# A nanobody against an Enterobacteriaceae tail fiber assembly protein

Target, the tail fiber assembly protein: MKYYFLDGAFYIDGLNNHIPDNAIEISSDEYHRLFDGQANGKIISAGNDGHPVLQEPIGLTREEEVARGEQKKQSLIDSAMQSISVLQMKLLAGRMLTDAETTRLNAVLDYIDAVQVIDTSTAPDINWPDFPVV

Starting nanobody, numbered sequentially along the chain: QVQLQESGGGLVQPGGSLRLSCAASGSTSSIRSTGWYRQAPGKQREQVATIYRRGLTGYADSVKGRFTISRDNAKNTVYLQMNSLKPEDTAVYYCNAWVLLPGGSLEKSWGQGTQVTVSS

Folding the sequences together gives this model.
């Protein structure tokens, strides 16, 4: 079988639709080597001469790292709020909390306050506080 | 360290009113919630009212509609407004605060108490 490459796409003669006129013929060995590399987490790209090459995956940008940090921040706050939702409903109904409930409410609220002030601009190197075990 | 001082107790006729104060001093930023307990002669101490963070309040059923707990953050003082007082409200009233300790645990701190007597 003949294998071709153009701009990140592979074409196989005999399985054929249209093969672009400027596609580069590659050997069967090169075709399989490239896909073995992709299976091992590398990226197939067009090189400067148009031939396919293996590259290491591009890491996250600074903006993407900060956005991931902001998403985790909000997720931690939402989960913590949900964990005390019954206690807050008791207070809205005018009920008093037990000693154990009061301890838990205040520990979780202190955790939420600590998470809210975390600076995510240091992503990915963020030290998240541990959720209280109470 | 947190110190609590109650005031405002006294003798009052049935149907009368009193306002108790609980002034906090020391490490007042460590206070998480503050409340009132009472102990009548021969009875166990019981929780009366508590004010939690974000201003939420809770009351014992026996005092709902008659007592109101409030907080003045500028003065570090919690108040208990007691209206429509009954003889069964006669007790020593104690201020109590939940205080965050170094290391993250919470403990109760107590005042010395103030006497409320409701009698004809």
């Amino acid at each position: 079988m003949k294998y071709y490459f153009l701009d990140g796409a592979f074409y196989i003669d005999g399985l054929n639709n249209h093969i672009p006129d400027n596609a580069i013929e590659i050997s069967s060995d090169e075709y399989h080597r490239l896909f073995d590399g992709q299976a091992n987490g590398k990226i197939i790209s067009a090189g400067n001469d148009g031939h396919p090459v293996l590259q290491e995956p591009i890491g996250l940008t600074r903006e993407e790292e900060v956005a991931r940090g902001e998403q985790k921040k909000q997720s931690l706050i939402d989960s913590a709020m949900q964990s005390i939702s019954v206690l807050q409903m008791k207070l809205l109904a005018g009920r008093m909390l037990t000693d154990a409930e009061t301890t838990r409410l205040n520990a979780v609220l202190d955790y939420i306050d600590a998470v809210q002030v975390i600076d995510t601009s240091t992503a990915p190197d963020i030290n998240w506080p541990d959720f209280p075990v109470v | 360290q947190v110190q609590l001082q109650e005031s405002g107790g006294g003798l009052v006729q049935p149907g009368g009113s009193l306002r108790l104060s609980c002034a906090a001093s020391g490490s007042t930023s460590s206070i998480r919630s503050t409340g009132w307990y009472r102990q009548a002669p021969g009875k166990q101490r019981e929780q009366v009212a508590t004010i939690y963070r974000r201003g939420l309040t809770g009351y014992a059923d026996s005092v709902k509609g008659r007592f109101t707990i409030s907080r003045d953050n500028a003065k570090n003082t919690v108040y208990l407004q007691m209206n429509s007082l009954k003889p069964e409200d006669t007790a020593v009233y104690y201020c109590n605060a939940w205080v965050l300790l170094p290391g993250g645990s919470l403990e109760k701190s107590w005042g010395q108490g103030t006497q409320v007597t409701v009698s004809s």

Nothing here was measured: all structures and binding effects are computational predictions.

## CDR2 and its neighbours in CDR1

The first variant, S33F/L56P, had severely compromised predicted affinity relative to the starting design, our initial reference. Binder S33 in CDR1 had grazed target T102 and N106, while L56 in CDR2 lay against target L91. The variant could not be placed reliably. A bulky ring at 33 or a proline constraining CDR2 could each be responsible.

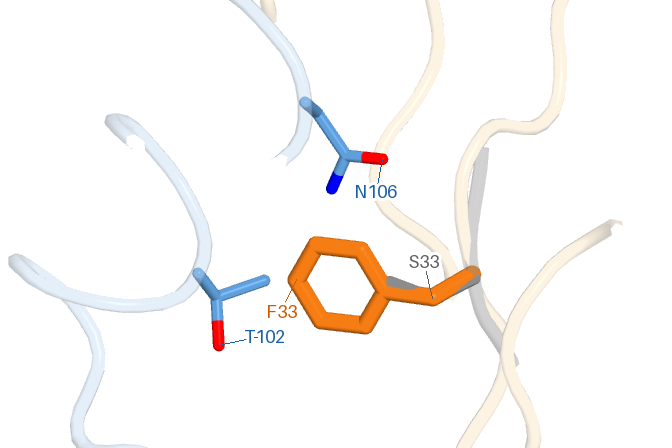
S33F laid onto the reference pose near target T102 and N106, with the old side chain gray, the new one orange and target residues blue. Here and below, any dashes link polar atoms that lie close in one sampled model; the discussion ignores those that don't recur across predictions.

With Y52D/L56G, the binder was predicted to bind far worse. Its Y52 had sat against target L91, L97 and L105 and hydrogen-bonded to the L97 backbone. No dependable pose emerged. Putting a carboxylate among leucines and removing the side chain at 56 probably both cost hydrophobic contact, though their effects could not be separated.

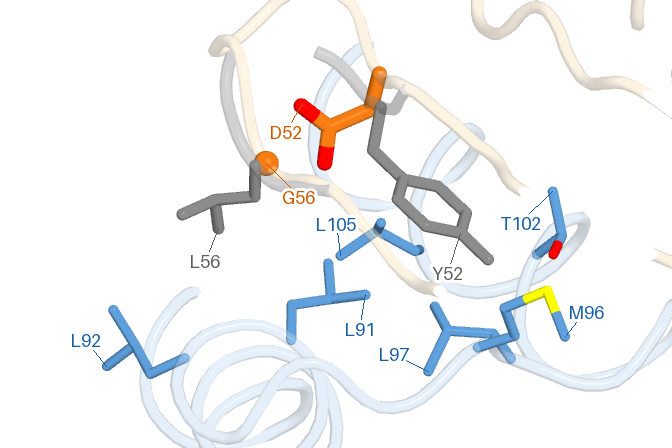
Y52D/L56G laid onto the reference pose, with target L91, L97 and L105 among the residues shown.

For R54H, predicted binding held about steady. This CDR2 arginine had only brushed target M81 and L109, and histidine made no persistent contact, so there was apparently little to lose. The reference kept R54.

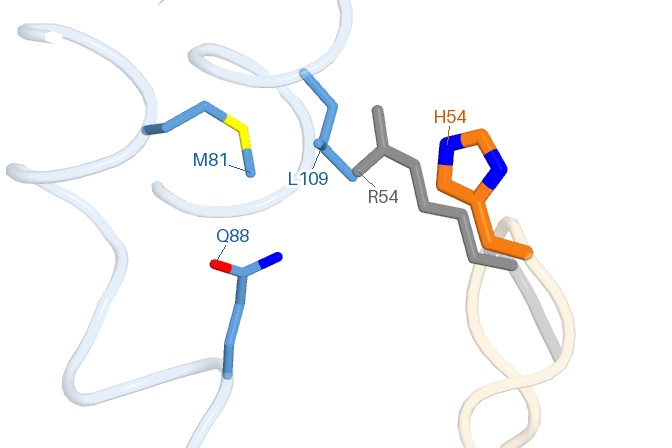
R54H with target M81, Q88 and L109.

The T57I variant was expected to bind about as avidly as the reference. In CDR2, threonine had skimmed target L91, G94 and R95, whereas isoleucine skimmed only L91. Binder K64 gained a hydrogen bond to the target's G94 backbone without evident benefit, and the mutation was not kept.

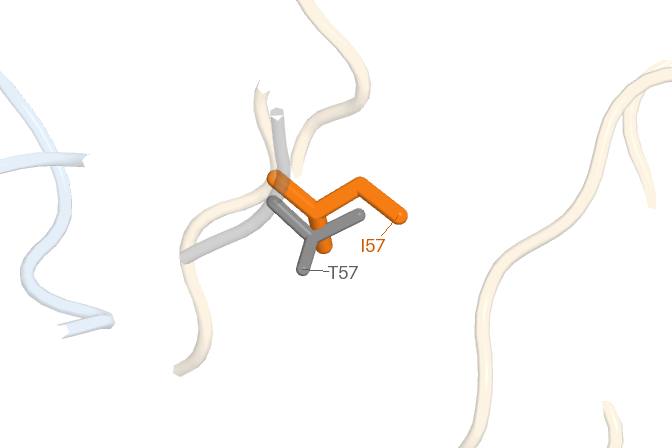
T57I, with no target residue close enough to be drawn.

Predicted affinity was badly compromised by Y52K. The tyrosine's contacts with the target leucines gave way to an uncertain pose. Because this mutation came alone, it showed that position 52 mattered in its own right, probably because a flexible, charged chain is a poor substitute for a ring on a greasy surface.

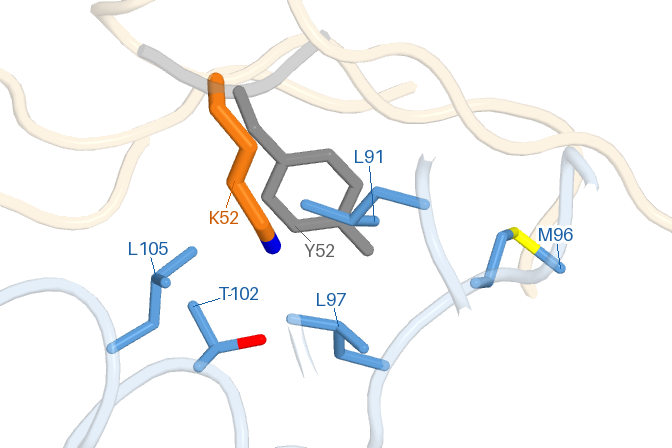
Y52K laid onto the reference pose near target L91, M96, L97, T102 and L105.

With R32K/Y52N, binding was likewise predicted to be far worse. Binder R32 in CDR1 had rested on target N106 and D110 and formed a salt bridge with the latter. The variant had no convincing placement. Lysine preserved the charge, making the small polar asparagine at 52 the likelier culprit, but R32K was never tested alone.

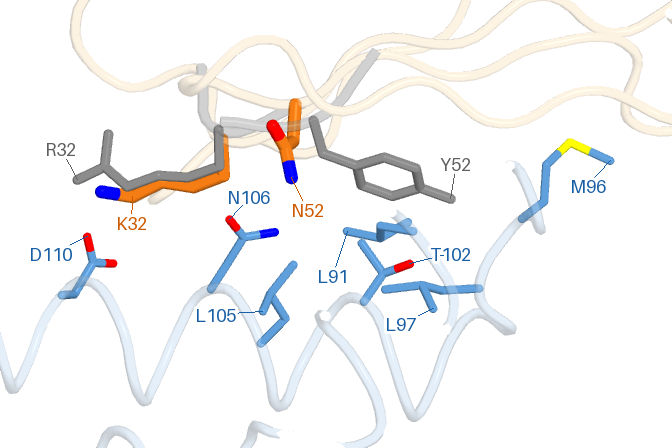
R32K/Y52N laid onto the reference pose, with target L91, L97, L105, N106 and D110 among the residues shown.

For L56R, computed binding was lower. The binder's leucine had made a nonpolar contact with target L91, and with arginine the pose became unreliable. This suggested that the site suited a hydrophobic side chain better than a long, charged one.

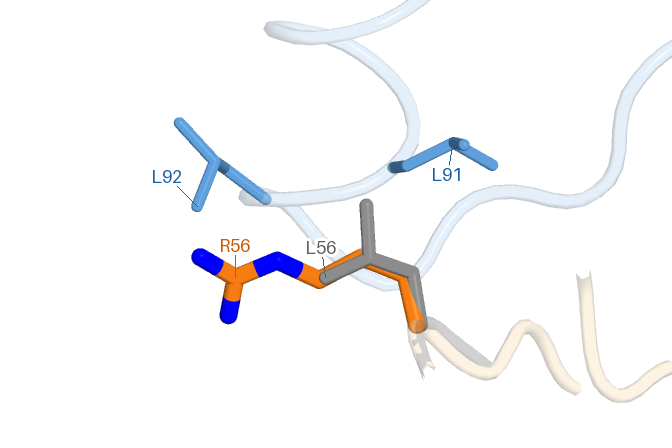
L56R beside target L91 and L92.

The R53V variant was expected to bind less avidly than the reference. Binder R53 in CDR2 had formed salt bridges with target D110 and D113, leaned on L109 and hydrogen-bonded to the N106 backbone. Valine gave no trustworthy pose, presumably because it had neither the reach nor the charge to engage those helical aspartates.

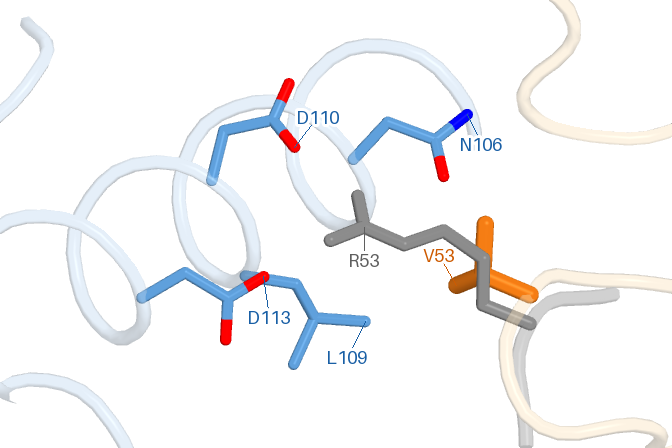
R53V with target N106, L109, D110 and D113.

Predicted affinity improved with Y52F/R53K, which became the reference. Binder F52 stayed against target L91 and L105 and picked up T102 and N106, giving up the tyrosine's contacts with L97. K53 retained the salt bridges to target D110 and D113, but not the arginine's other contacts.

The surroundings shifted too. Framework Q47 now hydrogen-bonded to the target's L97 backbone, and binder L56 moved from target L91 to Q88 and L109. Binder Y59 lost its backbone hydrogen bond to target G94, and binder L106 lost contact with target N106. Neither mutation could be credited alone, but together they preserved what the earlier substitutions had removed: a ring at 52 and a positive charge at 53.

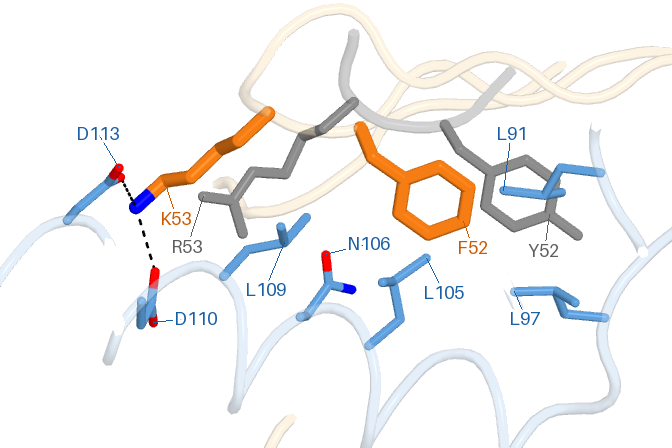
Y52F/R53K with target L91, L97, L105, N106, L109, D110 and D113.

## CDR3 and CDR1 along the target helix

With K108H in place, the binder was predicted to bind worse. The CDR3 lysine had formed a salt bridge with target D99, which histidine only grazed. Being shorter and mostly neutral, histidine probably could not sustain the ion pair.

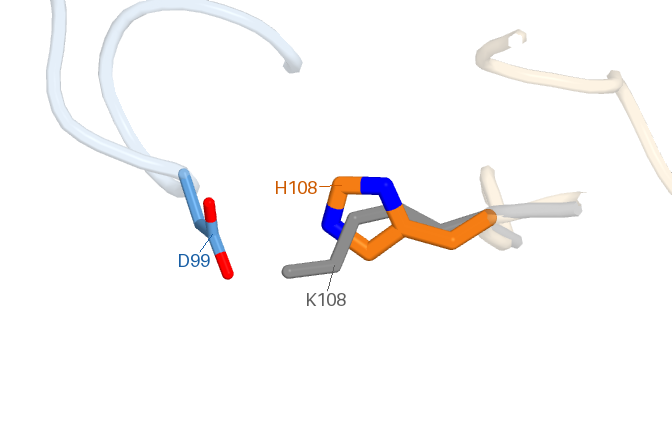
K108H beside target D99.

For S33A, predicted binding was far lower. In the current reference, binder S33 hydrogen-bonded to target N106, and the alanine variant could not be positioned with confidence. Alanine adds no bulk and simply removes the hydroxyl, so that hydrogen bond appeared to be important.

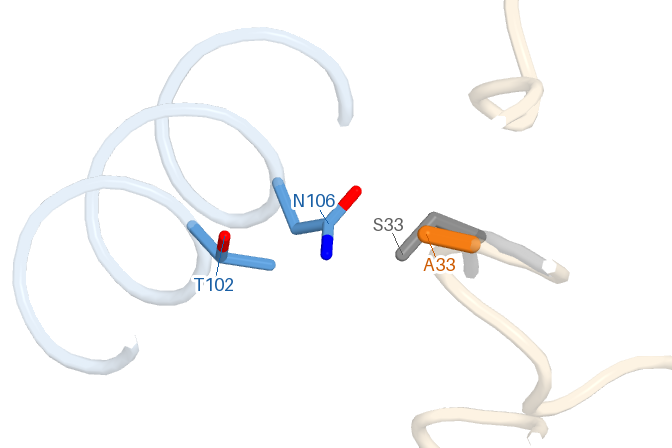
S33A laid onto the reference pose near target T102 and N106.

The L106Q variant was expected to bind more avidly than the reference, and replaced it. The CDR3 leucine had simply rested on target T103. Glutamine kept that contact and added hydrogen bonds to the T103 backbone and to target N106, so an amide seemed a better match for this polar stretch of helix. Meanwhile, binder F52 exchanged its contact with target N106 for one with L97.

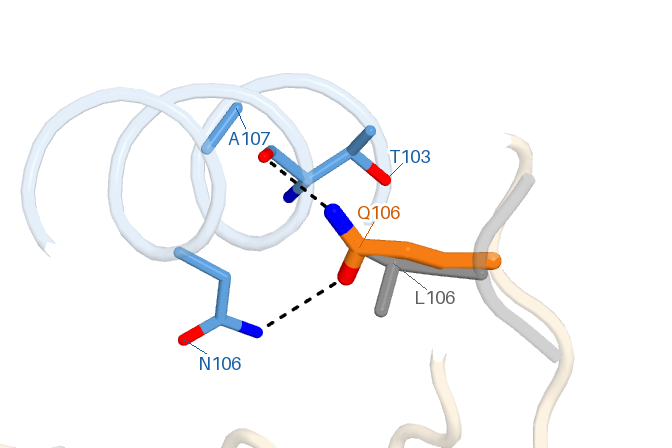
L106Q with target T103, N106 and A107.

## The end of CDR2 and position 33

Computed affinity improved with Y59V, which was carried forward. The CDR2 tyrosine had only lightly touched target G94, R95 and M96, and valine was similarly glancing against L91, G94 and M96. These side-chain contacts did not explain the gain. Nearby, binder D61 formed a backbone-to-backbone hydrogen bond with target G94, while binder F52 lost target L97. The smaller residue may have let the framework settle against the target loop.

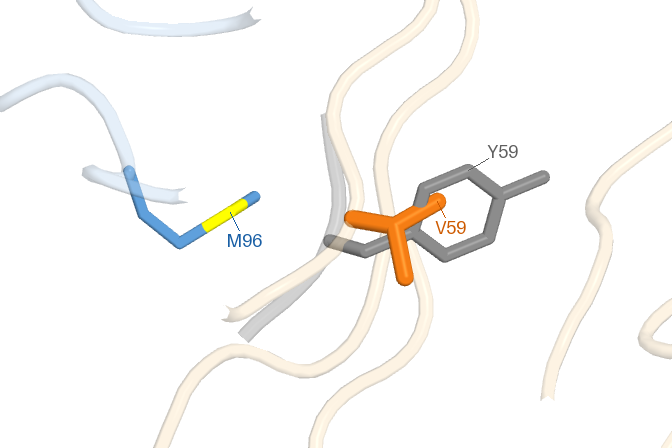
Y59V beside target M96.

With S33R, the binder was expected to bind far worse. The serine had still been hydrogen-bonded to target N106, and arginine left no reliable pose. Although arginine can donate hydrogen bonds, it was probably too long to reproduce the serine's geometry.

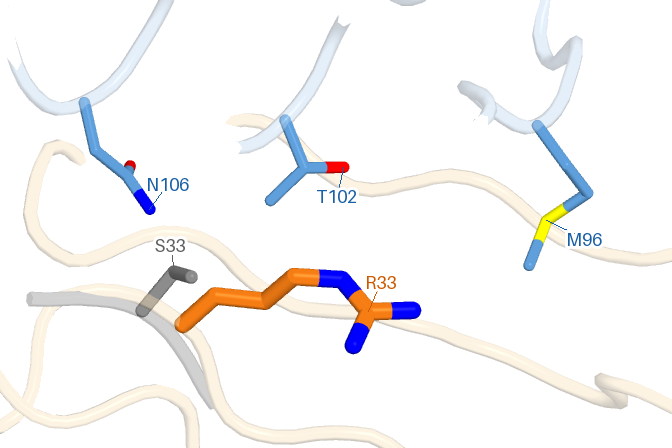
S33R with target M96, T102 and N106.

For S33D/G58T, predicted binding was also far lower. Besides the serine's bond to target N106, this disturbed binder G58 in CDR2, which had just reached target L91 and M96. The pose was again unresolved. Either the new charge or the loss of glycine's flexibility could have contributed, although the result fitted the sensitivity of position 33.

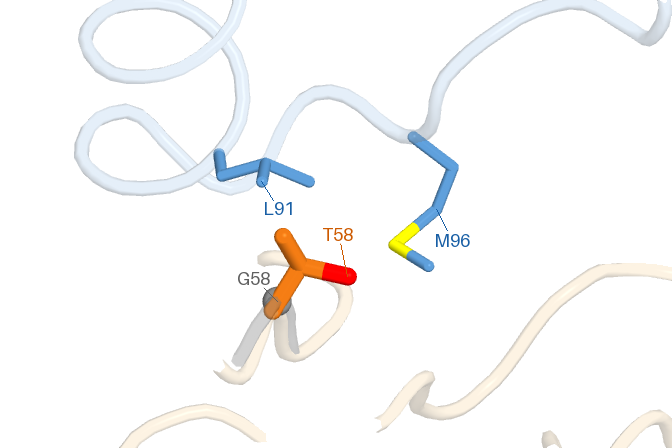
G58T laid onto the reference pose near target L91 and M96.

## What the target wants

The best design carried Y52F/R53K/Y59V/L106Q and was predicted to bind far better than the start, with moderate confidence in its modelled interface.

Final nanobody: QVQLQESGGGLVQPGGSLRLSCAASGSTSSIRSTGWYRQAPGKQREQVATIFKRGLTGVADSVKGRFTISRDNAKNTVYLQMNSLKPEDTAVYYCNAWVLLPGGSQEKSWGQGTQVTVSS

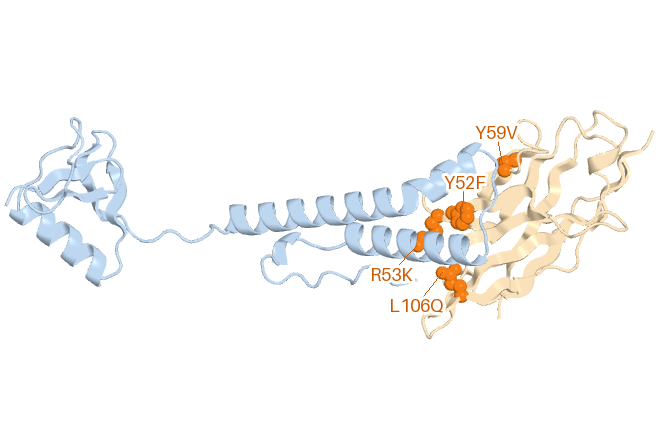
The final complex, with the target pale blue, the binder pale orange and side chains that differ from the start as orange spheres.

The predictions favor hydrophobic residues over the target's leucine patch: an aromatic ring at binder 52 against target L91 and L105, and leucine at binder 56, which ended up against Q88 and L105. Target aspartates call for long, positive side chains, with binder R32 at D110, K53 at D110 and D113, and K108 at D99. Binder R54, initially replaceable, also reached target I112, D113 and Q116 in the final model, but was not retested there.

Around target N106, the models favor neutral hydrogen-bonding groups: serine at binder 33 and glutamine at binder 106. Binder W98 covered target D99 and T102, though it was never mutated. Valine was preferred to tyrosine at binder 59, near where framework Q47, A60, D61 and K64 met the target from L92 to L97, largely through its backbone.

The predictions argue against replacing the binder's S33, putting charged or small polar residues at 52, placing arginine at 56, or giving up the positive charge at 53 or 108.